The target was a single-stranded DNA-binding protein from Curtobacterium, a member of a family that coats and protects exposed DNA strands.

Target sequence: MSKATMTVEGWAVEPRQNQTQTGKKVLSIRVAHSWSKKLETGGYENVGQVTWAEATFWDQDAEYYARRVQKGTYVTITGDPEVQLYEGKNGAGATVVLRNPSIGIDDRRSKTGQQGGQQQSSQQSNDVWSAPSDGYNDETPF

The design began as a 77-residue minibinder: DDDFEFDYEDFERFARRITSDPERRRLLLQIFELLRNAFSGRGVRIRVIMSGNEITFRFYDEDDDQQFFTMRLRFDN

The site lay mostly on the target's β-strands. The binder's third strand paired with the target's backbone from Lys3 to Glu9, while its second helix faced a surface that included the target's Trp35, Trp52, Val83 and Ala94. All structures and binding effects here were predicted by computation, and none was measured. At each step, a script altered the best design so far, the incumbent, and the result was compared with it.

## Step 1: R16P

Within the binder, R16P decreased the predicted affinity for the target. Neither arginine nor proline made a steady contact from this position in the first helix. Proline cannot donate a backbone hydrogen bond, so it probably disturbed the helix itself.

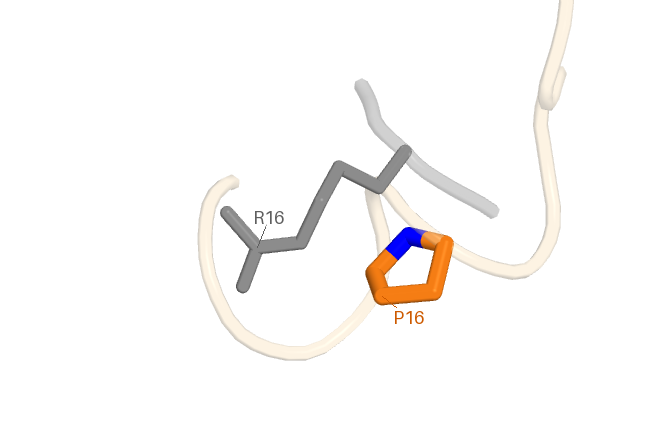
R16P, with no target residue near enough to draw; in the close-ups, old side chains are gray, new ones orange and target residues blue. The close-ups each come from a single predicted structure, whose polar contacts are dashed; the text counts only contacts that most of the models share.

## Step 2: N77A

When N77A was introduced, predicted binding held steady. The binder's terminal asparagine had only grazed the target's Ser2, and alanine made no lasting contact. There was apparently little to lose.

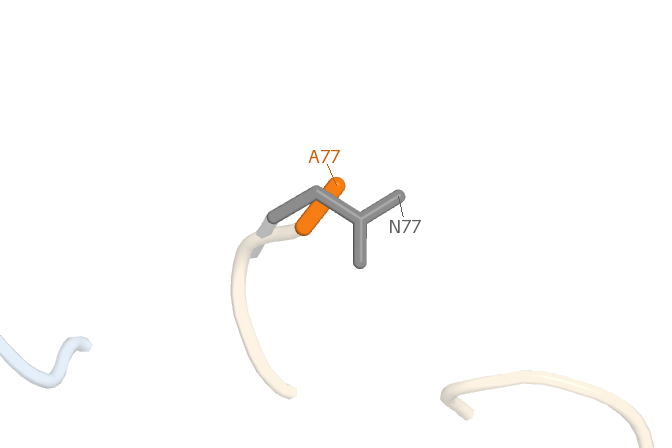
N77A, with no target residue close enough to appear.

## Step 3: D76Q

D76Q was expected to come out level with the incumbent. Near the binder's end, Asp76 had rested against the target's Lys3 and hydrogen-bonded to it, backbone to backbone. Glutamine lost the packing but kept the bond, suggesting that the negative charge mattered little.

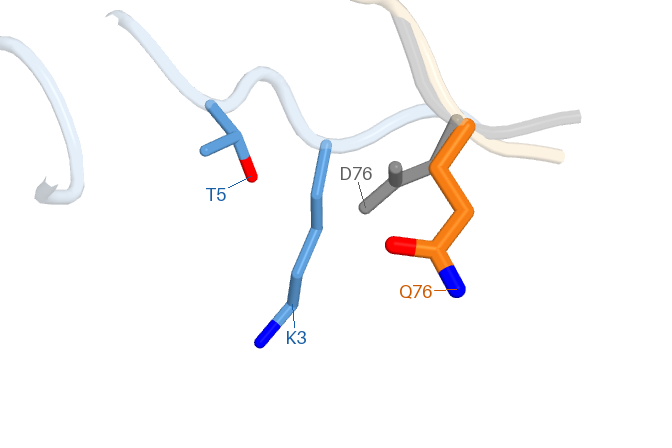
D76Q beside the target's Lys3 and Thr5.

## Step 4: E23Q+R42A+F59Y

In the computations, E23Q+R42A+F59Y weakened binding. In the binder's second helix, Gln23 brushed the target's Met1. Loop residue 42 traded packing on the target's Trp35 for contact with Val47 and a backbone hydrogen bond to Lys37. In the second strand, Tyr59 only skimmed the target's Trp35, whereas phenylalanine had lain against Trp52.

The binder's Thr70 also lost its backbone bond to the target's Glu9, and its Phe68 and Phe69 lost some packing. The blame could not be assigned to any one change.

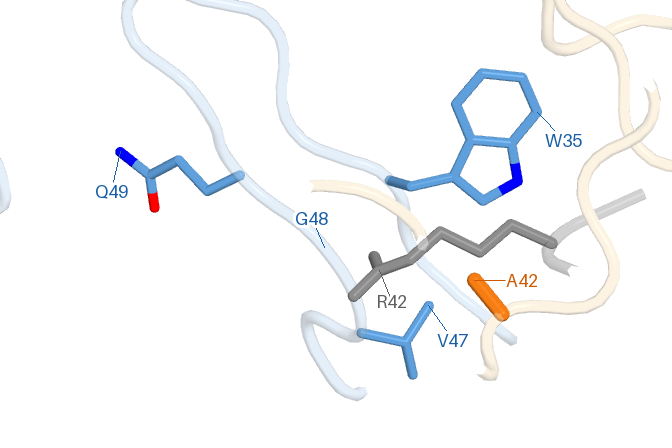
R42A with the target's Trp35, Val47, Gly48 and Gln49.

## Step 5: L27A

L27A lowered the binder's predicted affinity. Leu27, in the second helix, had only lightly touched the target's Ala4 and Pro81, and alanine reached neither. The binder's Gln30 and Ile31 also came away from the target's Val83 and Met6, respectively. The leucine's bulk may have helped seat the helix.

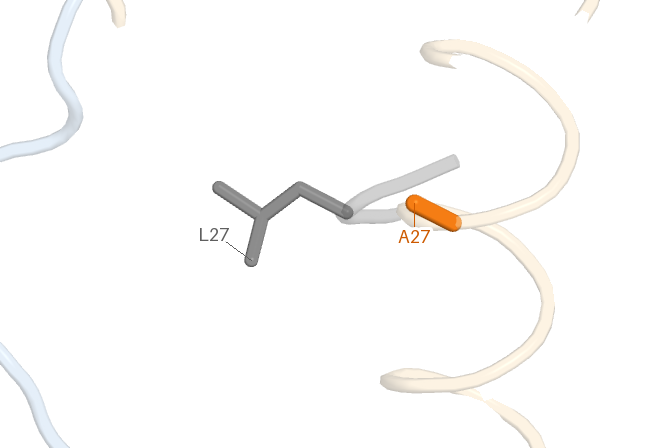
L27A, with the old binder overlaid on the new pose and no target residue within drawing range.

## Step 6: R42E

With R42E in place, modelled binding declined. Both side chains leaned on the target's Trp35, so the contacts alone did not explain it. An aromatic face generally suits a positive charge better than a negative one, which might have contributed.

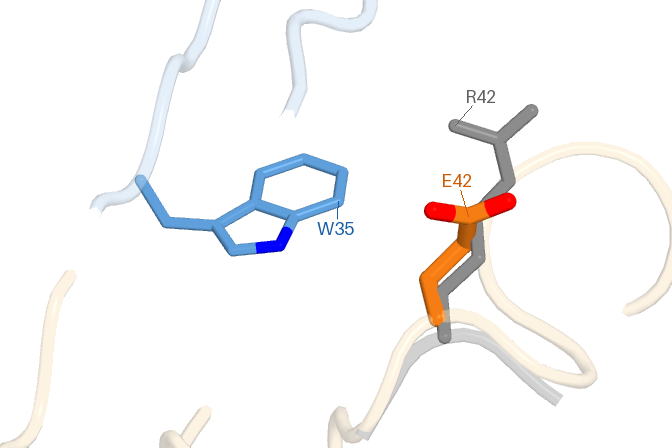
R42E by the target's Trp35, with the old binder overlaid on the new pose.

## Step 7: F69I

F69I was predicted to fall behind the incumbent. From the third strand, Phe69 had spanned the target's Val8, Glu9, Val31 and Trp52, but isoleucine retained only Trp52. The pose shifted, the binder's Arg24 lost its hydrogen bond to the target's Ser2, and its Leu34 left Trp52. A side chain that branches close to the backbone may have fitted awkwardly here.

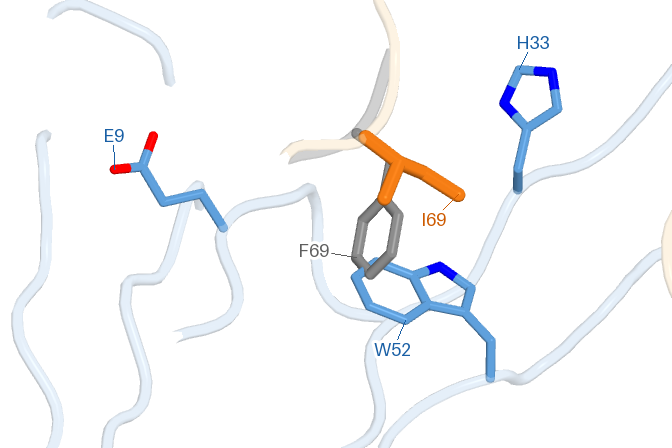
F69I near the target's Glu9, His33 and Trp52, with the old binder overlaid on the new pose.

## Step 8: F39Q

F39Q was predicted to strengthen binding greatly, and it became the incumbent. Phe39, in the second helix, had sat against the target's Trp35 and Trp52, while glutamine made no steady contact at all. Yet the binder's Ala38 and Phe68 now reached Trp52, and its Asp61 hydrogen-bonded to the target's His33, although its Ile31 left the target's Met6. The bulky ring had probably kept its neighbours from settling. A contact can look attractive and still obstruct a better arrangement.

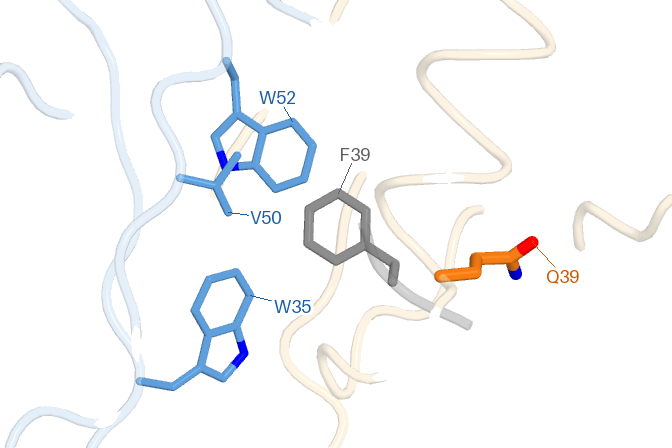
F39Q with the target's Trp35, Val50 and Trp52.

## Step 9: F69G+T70I+L73V

Together, F69G+T70I+L73V sharply reduced the predicted affinity. All three lay in the binder's third strand. Gly69 gave up packing on the target's Val8, Val31, Trp52 and Ala53, and merely grazed Glu9. Ile70 kept its backbone bond to that glutamate and added packing against it, while Val73 stayed on the target's Met6.

Elsewhere, the binder's Ala38, Arg42 and Arg72 lost contacts with the target's Trp52, Trp35 and Thr7, respectively. This step could not separate the three changes.

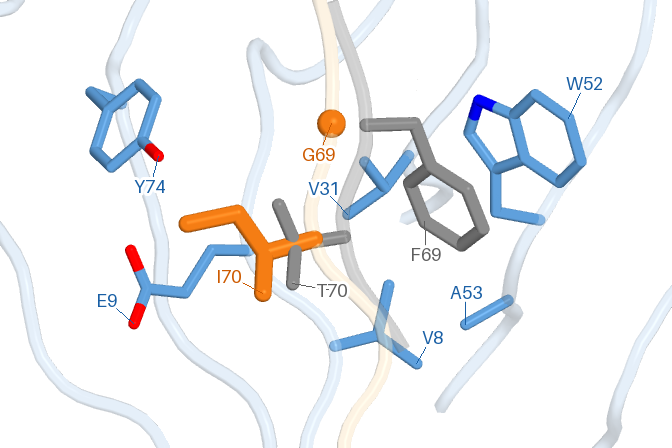
F69G and T70I among the target's Val8, Glu9, Val31, Trp52, Ala53 and Tyr74.

## Step 10: V44M+F68Y+R74Y

When V44M+F68Y+R74Y entered the incumbent, predicted binding fell steeply. Met44, in the first strand, still lay on the target's Trp35, and Tyr74, in the third, kept the backbone bond to the target's Thr5. Tyr68, however, left the target's His33 and Trp52 and only brushed Trp11.

The binder also lost a hydrogen bond to Trp35 and packing on the target's Ala53 and Val8. The added hydroxyl at position 68 may have displaced the ring, but that change was never tested alone.

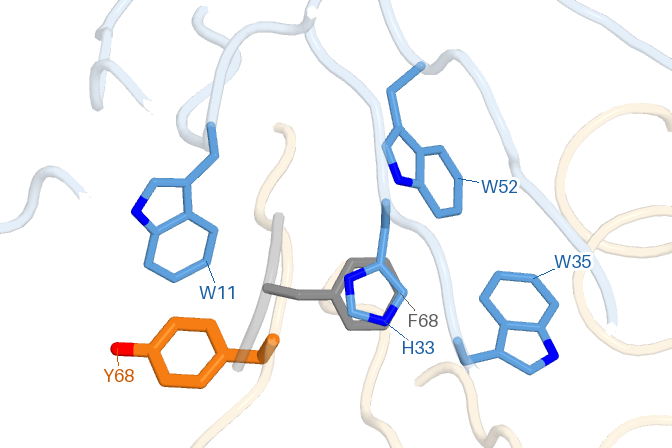
F68Y with the target's Trp11, His33, Trp35 and Trp52.

## Step 11: R72E

R72E was expected to finish even with the incumbent. It removed the third strand's salt bridge to the target's Glu9 and its side-chain packing on Thr7, but preserved the backbone bond to Thr7. Since even charge reversal was tolerated, strand pairing seemed to be this position's main job.

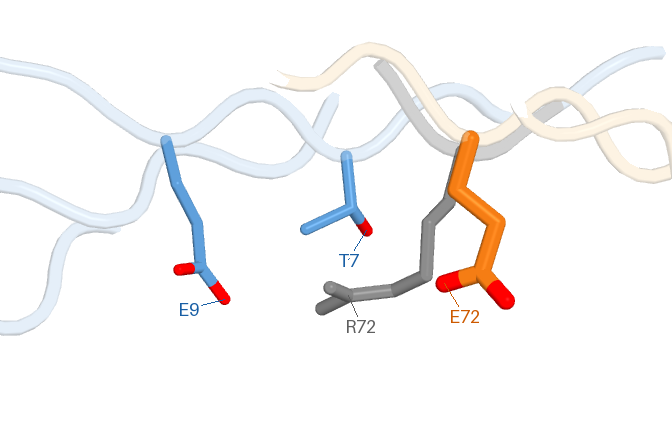
R72E beside the target's Thr7 and Glu9.

## Step 12: E12L+R24N+L73V

E12L+R24N+L73V strengthened binding in the predictions, and all three changes were carried forward alongside F39Q. Position 12, in the first helix, made no steady contact before or after. In the second helix, Arg24 had only skimmed the target's Ser2, whereas asparagine nestled against Lys3 and hydrogen-bonded to its backbone. Val73 preserved the contact with the target's Met6.

The binder's Asn37 also reached the target's Gly93, and its Gly43 formed a backbone hydrogen bond with Trp35. The short, polar Asn24 offered a plausible explanation, but the credit belonged to the set.

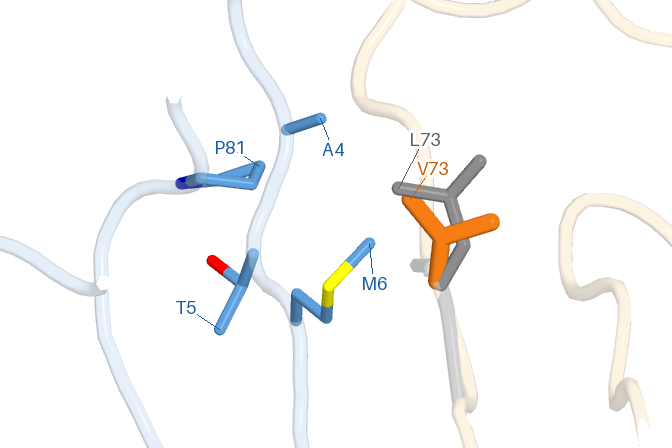
L73V with the target's Ala4, Thr5, Met6 and Pro81.

## Step 13: Q30A

Q30A did not appreciably alter the predicted affinity. From the second helix, alanine still met the target's Val83, and the binder's Arg42 gained contact with the target's Val50. A methyl group apparently sufficed against this small hydrophobic patch.

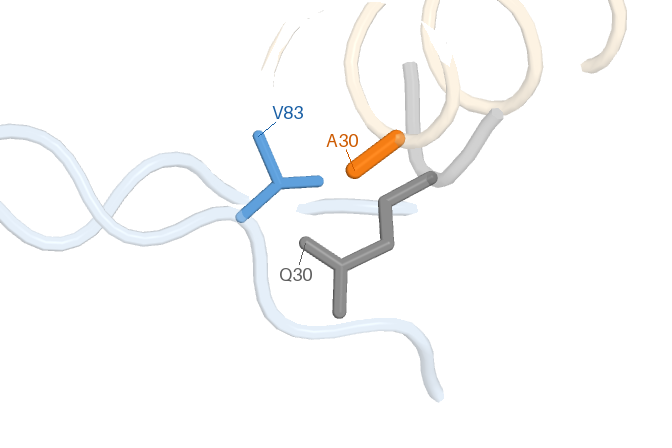
Q30A next to the target's Val83.

## Step 14: F59L

Once F59L was introduced, computed binding declined. Leucine still touched the target's Trp52, and the binder's Ile31, Leu34 and Arg42 gained packing, but its Asn37 and Gly43 lost the contacts acquired in step 12. Phenylalanine's flat ring may have supported the fit around the tryptophan better than leucine could.

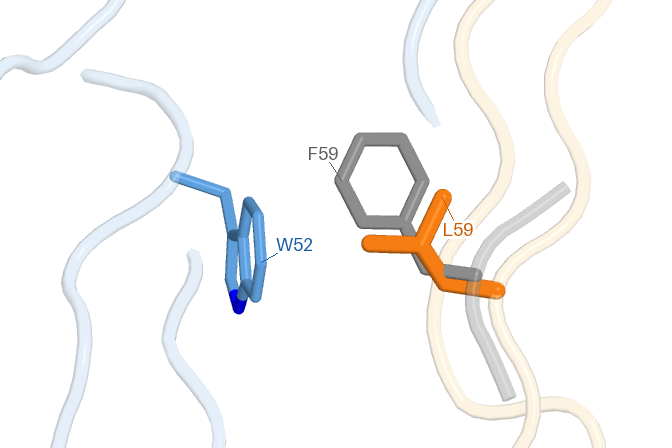
F59L against the target's Trp52.

## Step 15: F69G

F69G alone was predicted to come out level with the incumbent. Glycine lost the ring's broad packing and only grazed the target's Glu9 and Trp52. The binder's Asn37, Ala38 and Phe68 lost contacts too. In exchange, its Met71, Ile31 and Leu34 reached the target's Trp52, Met6 and Thr95, respectively, perhaps compensating.

The ring was therefore dispensable in this design, and the earlier isoleucine result may have reflected shape or context more than lost area. For step 9, suspicion shifted toward T70I or the combination, though the incumbent had changed since then.

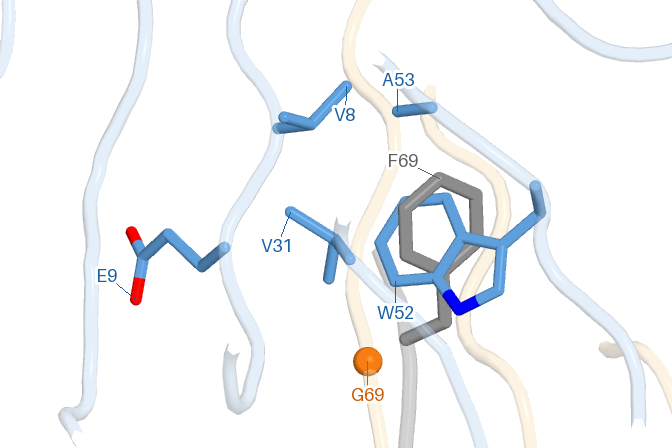
F69G among the target's Val8, Glu9, Val31, Trp52 and Ala53.

## Step 16: D76E

In the calculations, D76E left binding about the same. Glutamate kept the backbone bond to the target's Lys3 and added packing against it. As with glutamine earlier, the side chain seemed to matter little.

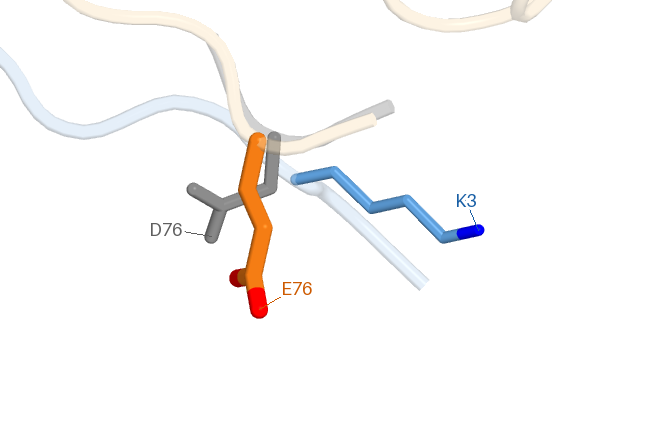
D76E beside the target's Lys3.

## Step 17: G41R

G41R made no clear difference to the predicted affinity. At the end of the second helix, arginine reached the target's Val50 where glycine had made no steady contact, and the binder's Phe68 picked up the target's Trp35. The cost of restraining a long, flexible side chain may have offset these additions.

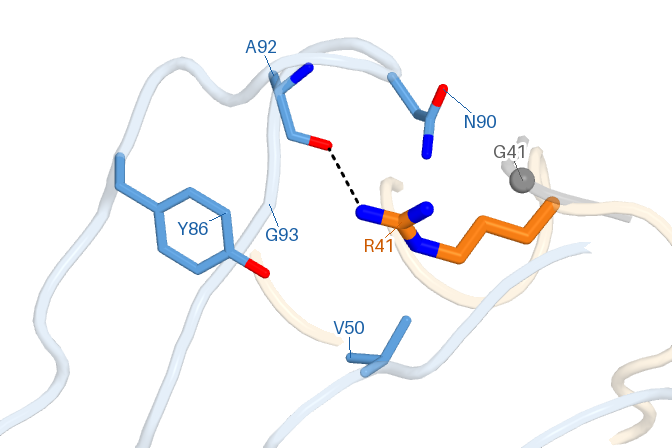
G41R near the target's Val50, Tyr86, Asn90, Ala92 and Gly93.

The best design overall was the incumbent from step 12, carrying E12L+R24N+F39Q+L73V. It was predicted to bind far better than the starting design, with a confidently modelled interface.

Final sequence: DDDFEFDYEDFLRFARRITSDPENRRLLLQIFELLRNAQSGRGVRIRVIMSGNEITFRFYDEDDDQQFFTMRVRFDN

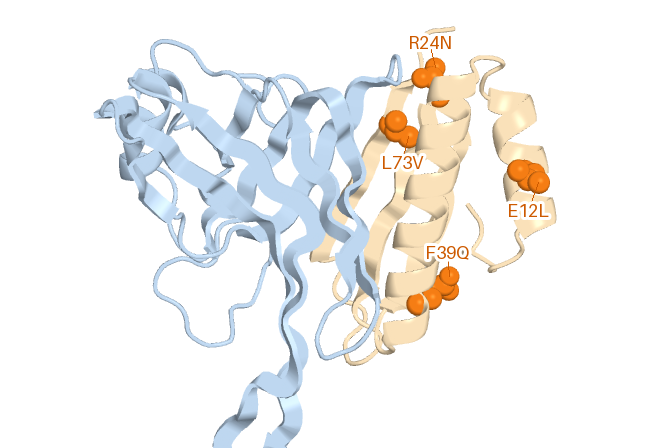
The final complex, with the target in pale blue, the binder in pale orange and side chains that differ from the start as orange spheres.

So what did this target want? The predictions favored a binder strand paired with the target's Lys3, Thr5, Thr7 and Glu9, through the backbone of binder positions 76, 74, 72 and 70. Charge was negotiable at 72 and 76. Between those bonds, the binder's hydrophobic Met71, Val73 and Phe75 covered the target's Val8, Met6 and Ala4.

Around the target's Trp52, the favored arrangement used the binder's Leu34, a small Ala38, and phenylalanines at 59 and 68, with its Asp61 bonding to the target's His33 and its Gly43 and Val44 meeting Trp35. Phe69 packed broadly, but the last incumbent could do without it. The clearest gain came from replacing the binder's bulky Phe39 with a polar glutamine that stayed off the target. Leucine was preferred to alanine at 27, while Asn24 reached the target's backbone as part of a successful set.

The predictions argued against proline in the binder's first helix, glutamate at 42, leucine at 59 and isoleucine at 69. Tyrosine at 59 or 68 and isoleucine at 70 remained suspect, having been tried only in losing combinations. Above all, the predictions favored side chains that let their neighbours settle onto the target, since an extra contact did not reliably make a better design.